# Designing a minibinder against a DUF2922 domain-containing protein

The target is a DUF2922 domain-containing protein from Secundilactobacillus odoratitofui.

Target sequence: MTMIPIIDSLTATLQLRFKDDEGKLHTFSFPKAAQDLPSDTVGEAMKTIAELNLFTRNGTQLYRKPVSGAYVNIKTNTIYSA

Starting binder: SSSSDEINKKLLKGLSIFDKFAKDGLDEQIEYAKKLIKKKKGKKIKIETDEDEITAEKFIELIIKKLEEEIEEEEEE

Co-folded model of the target and the binder:
Amino acid sequence: MTMIPIIDSLTATLQLRFKDDEGKLHTFSFPKAAQDLPSDTVGEAMKTIAELNLFTRNGTQLYRKPVSGAYVNIKTNTIYSA
Amino acid sequence: SSSSDEINKKLLKGLSIFDKFAKDGLDEQIEYAKKLIKKKKGKKIKIETDEDEITAEKFIELIIKKLEEEIEEEEEE
């Protein structure tokens, strides 16, 4: 049995991806980000986050090397609800 | 060794970026964090986390908690 979606949503998260000192990826996200941020503005923000060097795990700096920034769009169509 | 003024300037710059990026009403939390930064002696802060992903809201929360701990320790003799 298929029901018409009850709740539809569209969310856009700005995800900033960094490599740590071991080359693993870590994500810094803004779930309610301002839309249409210029690329240069995002790049400067990522450099600032890396320079802050605030977060560690077992002595490894997590947000060390900027890799990419992206808006991730998620559309949810609920097709069944109990 | 790092200059205390330079460390505080980097923290203030980081908080101002989050104010620009986030539209979810973090203004009061960001302003409070800036006040705490102006009170501390400029020691480096480090936050240990097990999370592979951190949101801006969680980031501000962790910074405020760490700054409060650092200020309390600095004011004790």

Nothing here was made or measured; all structures and binding effects are predictions.

## Glu48Gln

How does Glu48Gln compare with the template, the best binder so far?

Result: It is predicted to be tolerated, and the template stays. The loop glutamate hydrogen-bonds to target Thr56 and the Asn58 backbone and rests against Arg57. Glutamine only brushes Thr56, so those contacts appear dispensable.

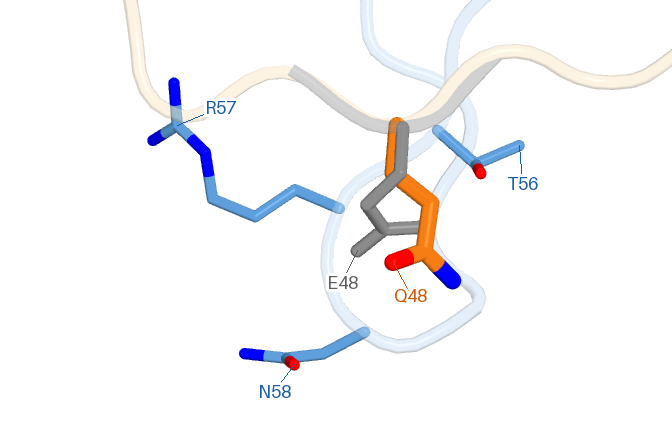
Glu48Gln beside target Thr56, Arg57 and Asn58, with the old side chain gray, the new one orange and target residues blue. Only one of the repeated predictions is pictured each time, with dashes for its possible hydrogen bonds; some don't hold up in repeat predictions, and the text doesn't count them.

## Lys10Glu and Phe18Tyr

What follows from Lys10Glu with Phe18Tyr in the first helix?

Result: The calculation has no preference, leaving the template unchanged. Position 10 stays peripheral. Phe18 lies against target Phe28, Phe30 and Ile49, whereas the more polar tyrosine just grazes Phe30, suggesting that this ring's packing is not essential.

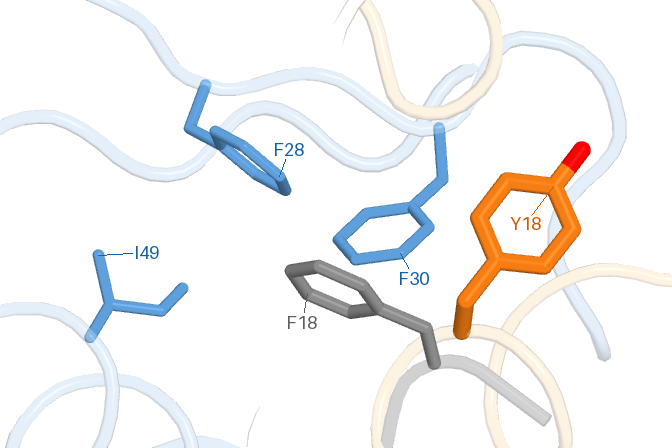
Phe18Tyr with target Phe28, Phe30 and Ile49.

## Phe21Trp and Phe59Leu

How does a mutant with Phe21Trp and Phe59Leu fare?

Result: The modelled interface deteriorates, and the mutant is dropped. Phe21 sits among target Leu14, Phe30, Leu37, Thr41, Val42 and Ala45. The bulkier tryptophan reaches target Leu16 but loses Thr41 and a backbone hydrogen bond to Ala34. In the third helix, Leu59 keeps target Phe28 and Phe55 but loses Leu54. Either substitution could be responsible.

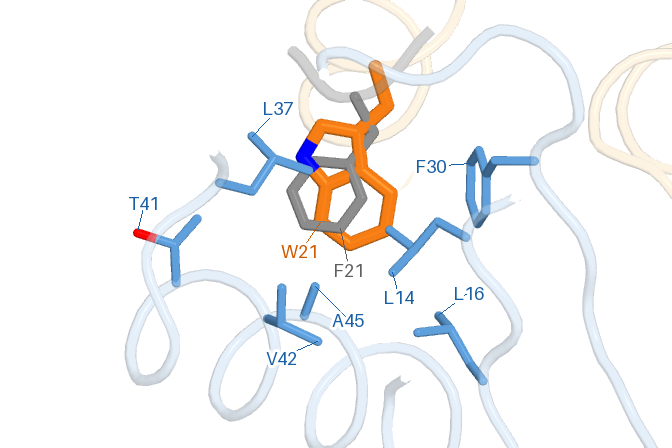
Phe21Trp among target Leu14, Leu16, Phe30, Leu37, Val42 and Ala45.

## Phe21Leu

What does Phe21Leu do alone?

Result: It is predicted to be tolerated, without displacing the template. Leucine packs only against target Phe30 and Ala45 but preserves the backbone bond to Ala34. A smaller hydrophobic residue apparently suffices.

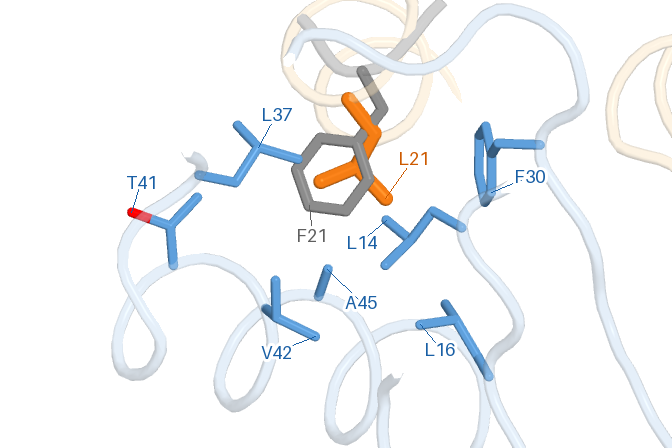
Phe21Leu near target Leu14, Phe30, Leu37 and Ala45.

## Ala56Pro and Ile63Leu

What happens with Ala56Pro and Ile63Leu in the third helix?

Result: The modelled interface improves, and this mutant becomes the template. Proline, lacking an amide hydrogen, gives up alanine's backbone bond to target Ser29 but still meets Phe30. Leu63 largely withdraws from target Leu54, which binder Ile47 now contacts. Proline may stiffen the start of the helix, though neither substitution is isolated.

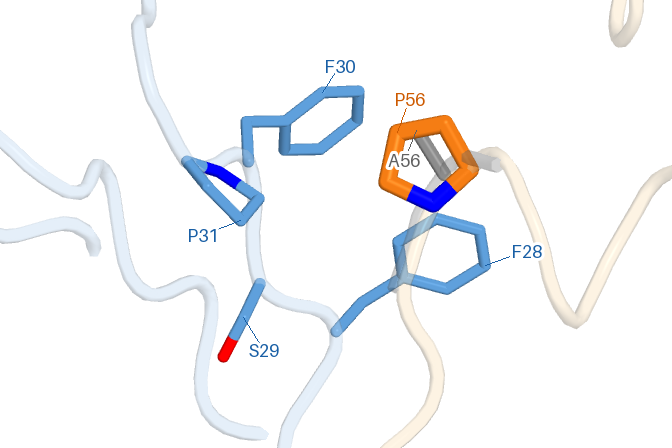
Ala56Pro beside target Phe28, Ser29, Phe30 and Pro31.

## Ile17Val

What is the effect of Ile17Val in the first helix?

Result: The calculation is indifferent, so Ile17 stays. Isoleucine touches target Phe30, Ala45, Thr48 and Ile49. The shorter valine retains Ala45 and Thr48, which seems enough.

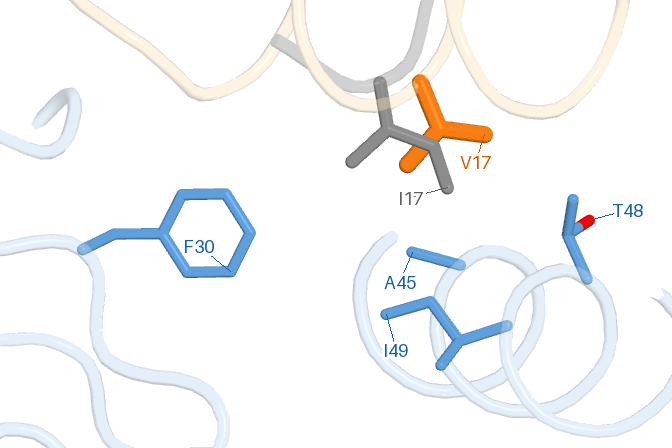
Ile17Val with target Phe30, Ala45, Thr48 and Ile49.

## Ile17Arg

And Ile17Arg at the same position?

Result: This substitution is expected to hurt and is discarded. Arginine keeps only target Thr48, and binder Lys13 loses its contact with that residue. Given the valine result, the likely problem is a long, charged side chain on a mostly nonpolar patch.

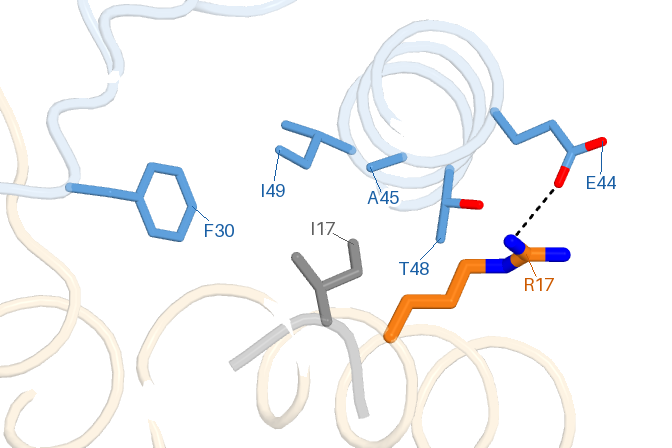
Ile17Arg near target Phe30, Glu44, Ala45, Thr48 and Ile49.

## Thr49Leu and Ile54Leu

How do the loop substitutions Thr49Leu and Ile54Leu compare with the template?

Result: The pair is predicted to be advantageous and is carried forward. Binder Leu49 keeps threonine's contact with target Phe55 and its backbone bonds to Thr56 and Arg57, and adds target Leu62. Binder Leu54, like isoleucine, bonds through its backbone to target Thr27 and Ser29 and nestles against Phe28, Phe55 and Tyr63. Extra nonpolar burial at 49 is a plausible cause, but the two are not separated.

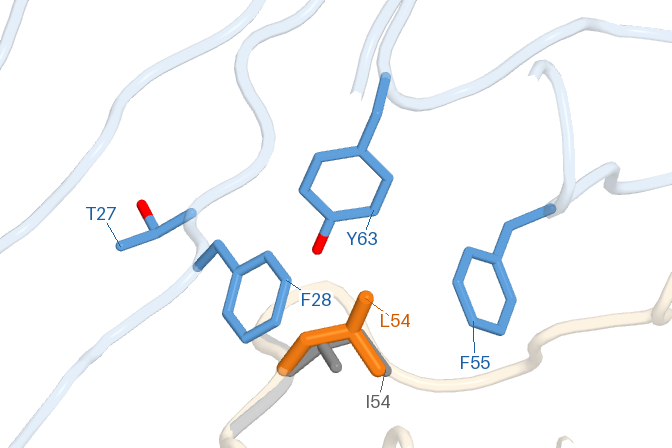
Ile54Leu against target Thr27, Phe28, Phe55 and Tyr63.

## Asp50Lys

What does the charge reversal Asp50Lys do?

Result: It is predicted to be tolerated, and the template stands. Both loop side chains only skim target Arg57, probably too lightly for charge to matter.

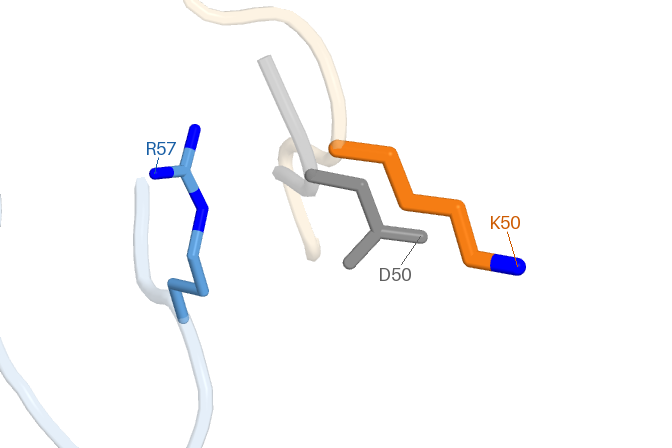
Asp50Lys near target Arg57.

## Glu48Asp and Phe59Met

How does Glu48Asp fare together with Phe59Met?

Result: The mutant is inferior by the score and is set aside. Aspartate keeps the bond to target Thr56 but loses Arg57 and Asn58. Methionine holds target Phe28 and Phe55 but misses Leu54. Since Glu48Gln shed similar contacts harmlessly, suspicion falls on losing the ring at 59.

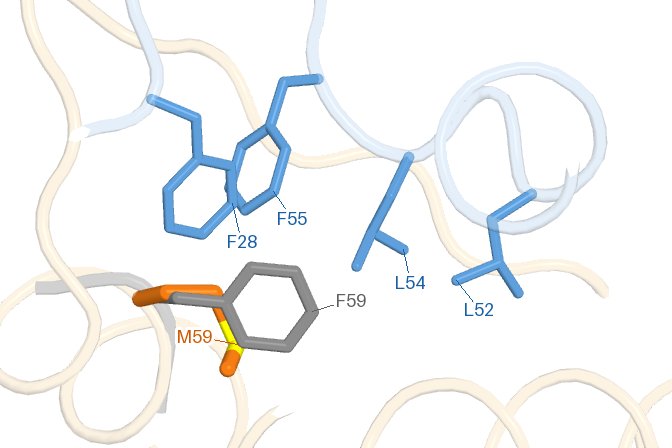
Phe59Met among target Phe28, Leu52, Leu54 and Phe55.

## Leu11Lys and Glu53Ser

What comes of Leu11Lys with Glu53Ser?

Result: The calculation disfavors the pair, so the template stays. In the first helix, Leu11 lightly touches target Leu52 and Leu54, while lysine brushes only Leu52. In the loop, serine trades glutamate's hydrogen bond and packing with target Ser29 for contact with Thr27. The cost could lie in that lost bond or in placing a charge beside leucines.

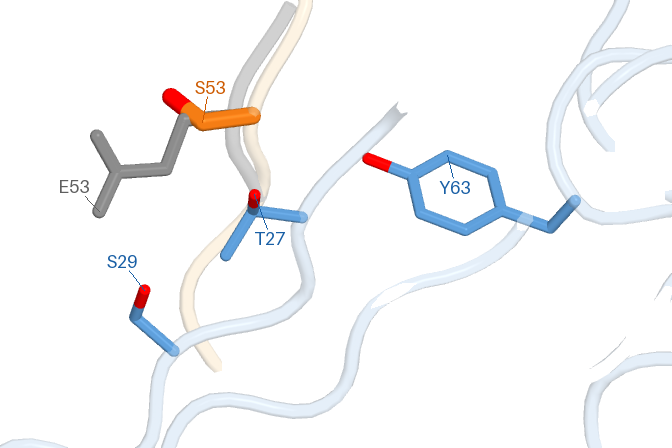
Glu53Ser with target Thr27, Ser29 and Tyr63.

## Lys10Leu and Asp24Glu

Do Lys10Leu and Asp24Glu change the prediction?

Result: The mutant is level by the score and is not adopted. Leucine turns lysine's glancing contact with target Glu51 and Leu52 into real packing, while Glu24 eases away from target Lys32. These shifts may be minor or may cancel.

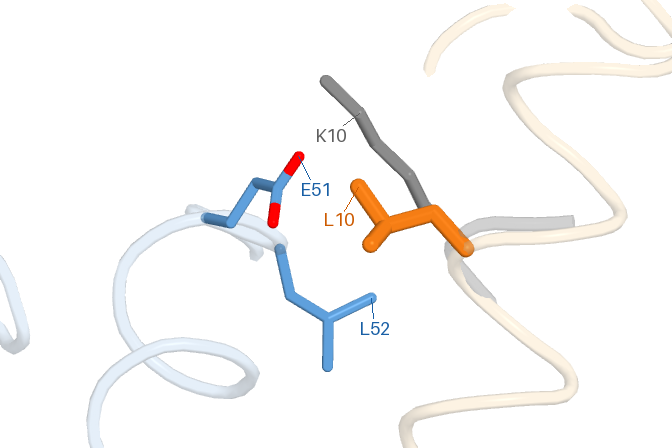
Lys10Leu beside target Glu51 and Leu52.

## Ser3Glu and Ile7Met

What about Ser3Glu and Ile7Met, near the binder's N-terminus?

Result: They are expected neither to help nor to hurt, and the template remains. Neither original residue holds a lasting contact, nor does Glu3. Methionine just reaches target Leu52 and Leu54, apparently too faintly to matter.

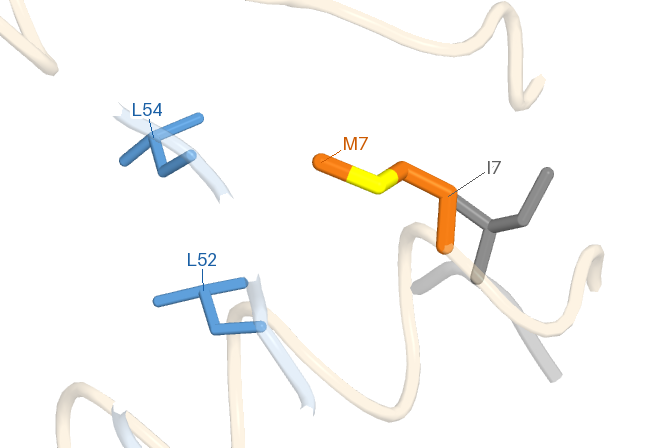
Ile7Met near target Leu52 and Leu54.

## Asp24Glu and Lys46Ser

How does Asp24Glu behave alongside Lys46Ser?

Result: The modelled interface is about as good, so nothing is carried forward. Glu24 keeps aspartate's contact with target Lys32 and adds a bond to its backbone. Lys46 bonds to target Gln61 and the Asn53 backbone and leans on Thr56; serine bonds only to Thr56. These polar loop contacts look exchangeable.

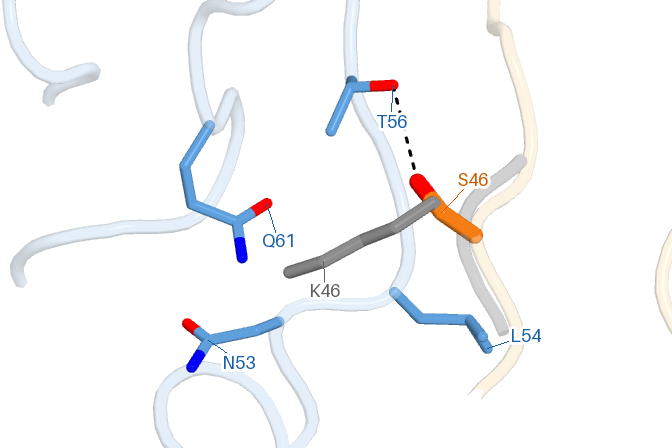
Lys46Ser with target Asn53, Leu54, Thr56 and Gln61.

## Gly14Trp and Leu49Ile

What is the outcome of Gly14Trp with Leu49Ile?

Result: The combination is predicted to be damaging and is dropped. Isoleucine reproduces leucine's contacts. In the first helix, glycine hardly meets target Thr48 and Leu52, whereas tryptophan presses against target Phe30, Ala45 and Ile49. Meanwhile, binder Lys13 and Ile17 both lose target Thr48, and Ile17 loses Ala45. The large ring may be crowding its neighbors off the target helix.

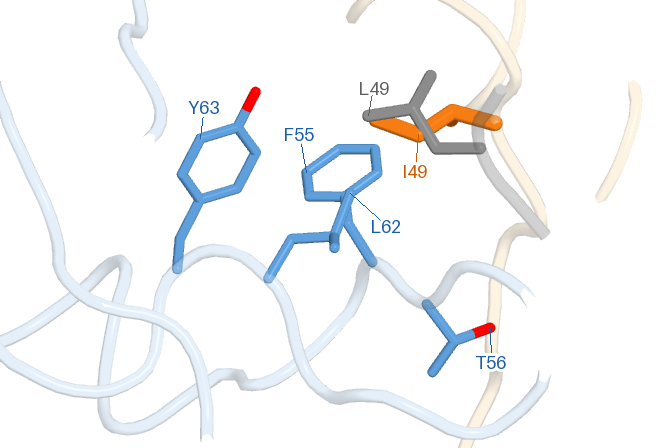
Leu49Ile with target Phe55, Thr56, Leu62 and Tyr63.

## Lys46Ile and Phe59Gln

How does the mutant carrying Lys46Ile and Phe59Gln compare?

Result: The modelled interface deteriorates sharply, and the template stays. Ile46 touches target Thr56 but lacks lysine's hydrogen bonds. Gln59 keeps target Phe28 and Phe55 and bonds to Tyr63, but loses Leu54. The binder's loop also loses backbone bonds to target Thr27 and Arg57. Because position 46 accepted serine, a polar amide in the hydrophobic cluster is the likelier cause, though this is not isolated.

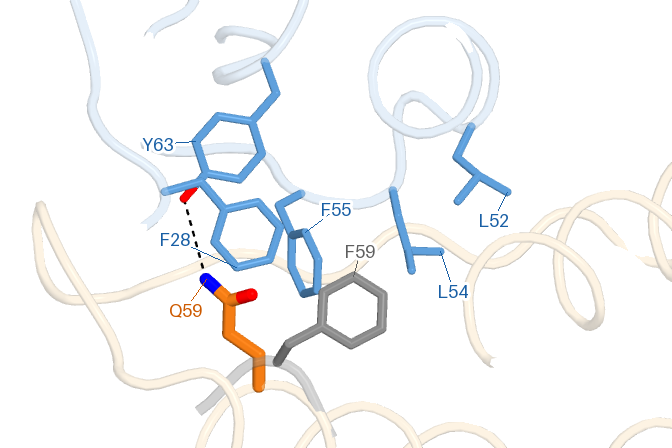
Phe59Gln among target Phe28, Leu52, Leu54, Phe55 and Tyr63.

## Phe18Ile

What does Phe18Ile do in the first helix?

Result: It is favored by the calculation and becomes the template. Isoleucine keeps the contacts with target Phe28 and Phe30. Nearby, binder Ala22 gains target Phe30, and Lys23 gains Ala34 and a backbone bond to Lys32, although Lys46 and Glu48 lose some polar contacts. The smaller side chain may let the following loop settle closer.

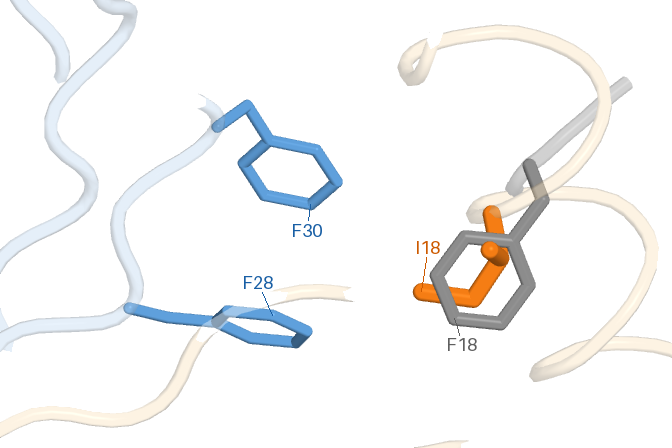
Phe18Ile against target Phe28 and Phe30.

## What this target wants

The best design combines Phe18Ile, Thr49Leu, Ile54Leu, Ala56Pro and Ile63Leu. It is far superior to the starting binder by the score, with a confidently predicted interface.

Final binder: SSSSDEINKKLLKGLSIIDKFAKDGLDEQIEYAKKLIKKKKGKKIKIELDEDELTPEKFIELLIKKLEEEIEEEEEE

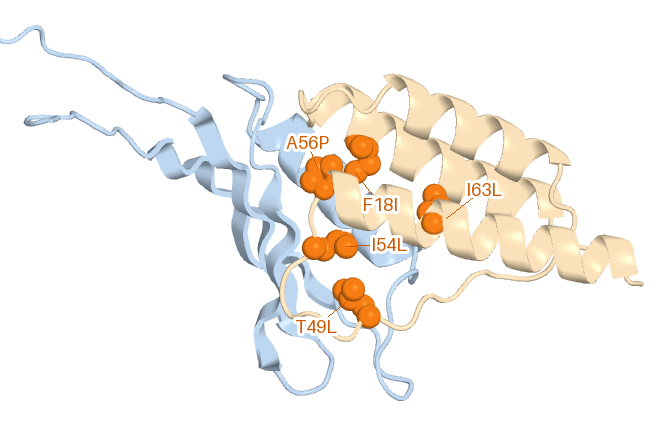
The final complex, with the target pale blue, the binder pale orange and side chains differing from the start as orange spheres.

The predictions favor hydrophobic side chains of moderate size on the binder's first helix: isoleucine or valine at 17, isoleucine at 18, and phenylalanine or leucine at 21. Together they cover target Phe28, Phe30 and the helix around Ala45.

They also favor binder Ile47, Leu49, Leu54 and Phe59 around target Phe55, with Pro56 against target Phe30. Backbone bonds from binder 47 and 49 to target Leu54 and Thr56, and from binder 54 to target Thr27 and Ser29, secure the loop. Binder Glu53, bonded to Ser29, is worth keeping, while positions 3, 7, 10, 24, 46, 48 and 50 each accept at least one replacement.

The clearest thing to avoid is arginine at binder position 17. The calculation also disfavors mutants with tryptophan at 14 or 21, lysine at 11, or any tested replacement of Phe59, although each of these came with a second substitution.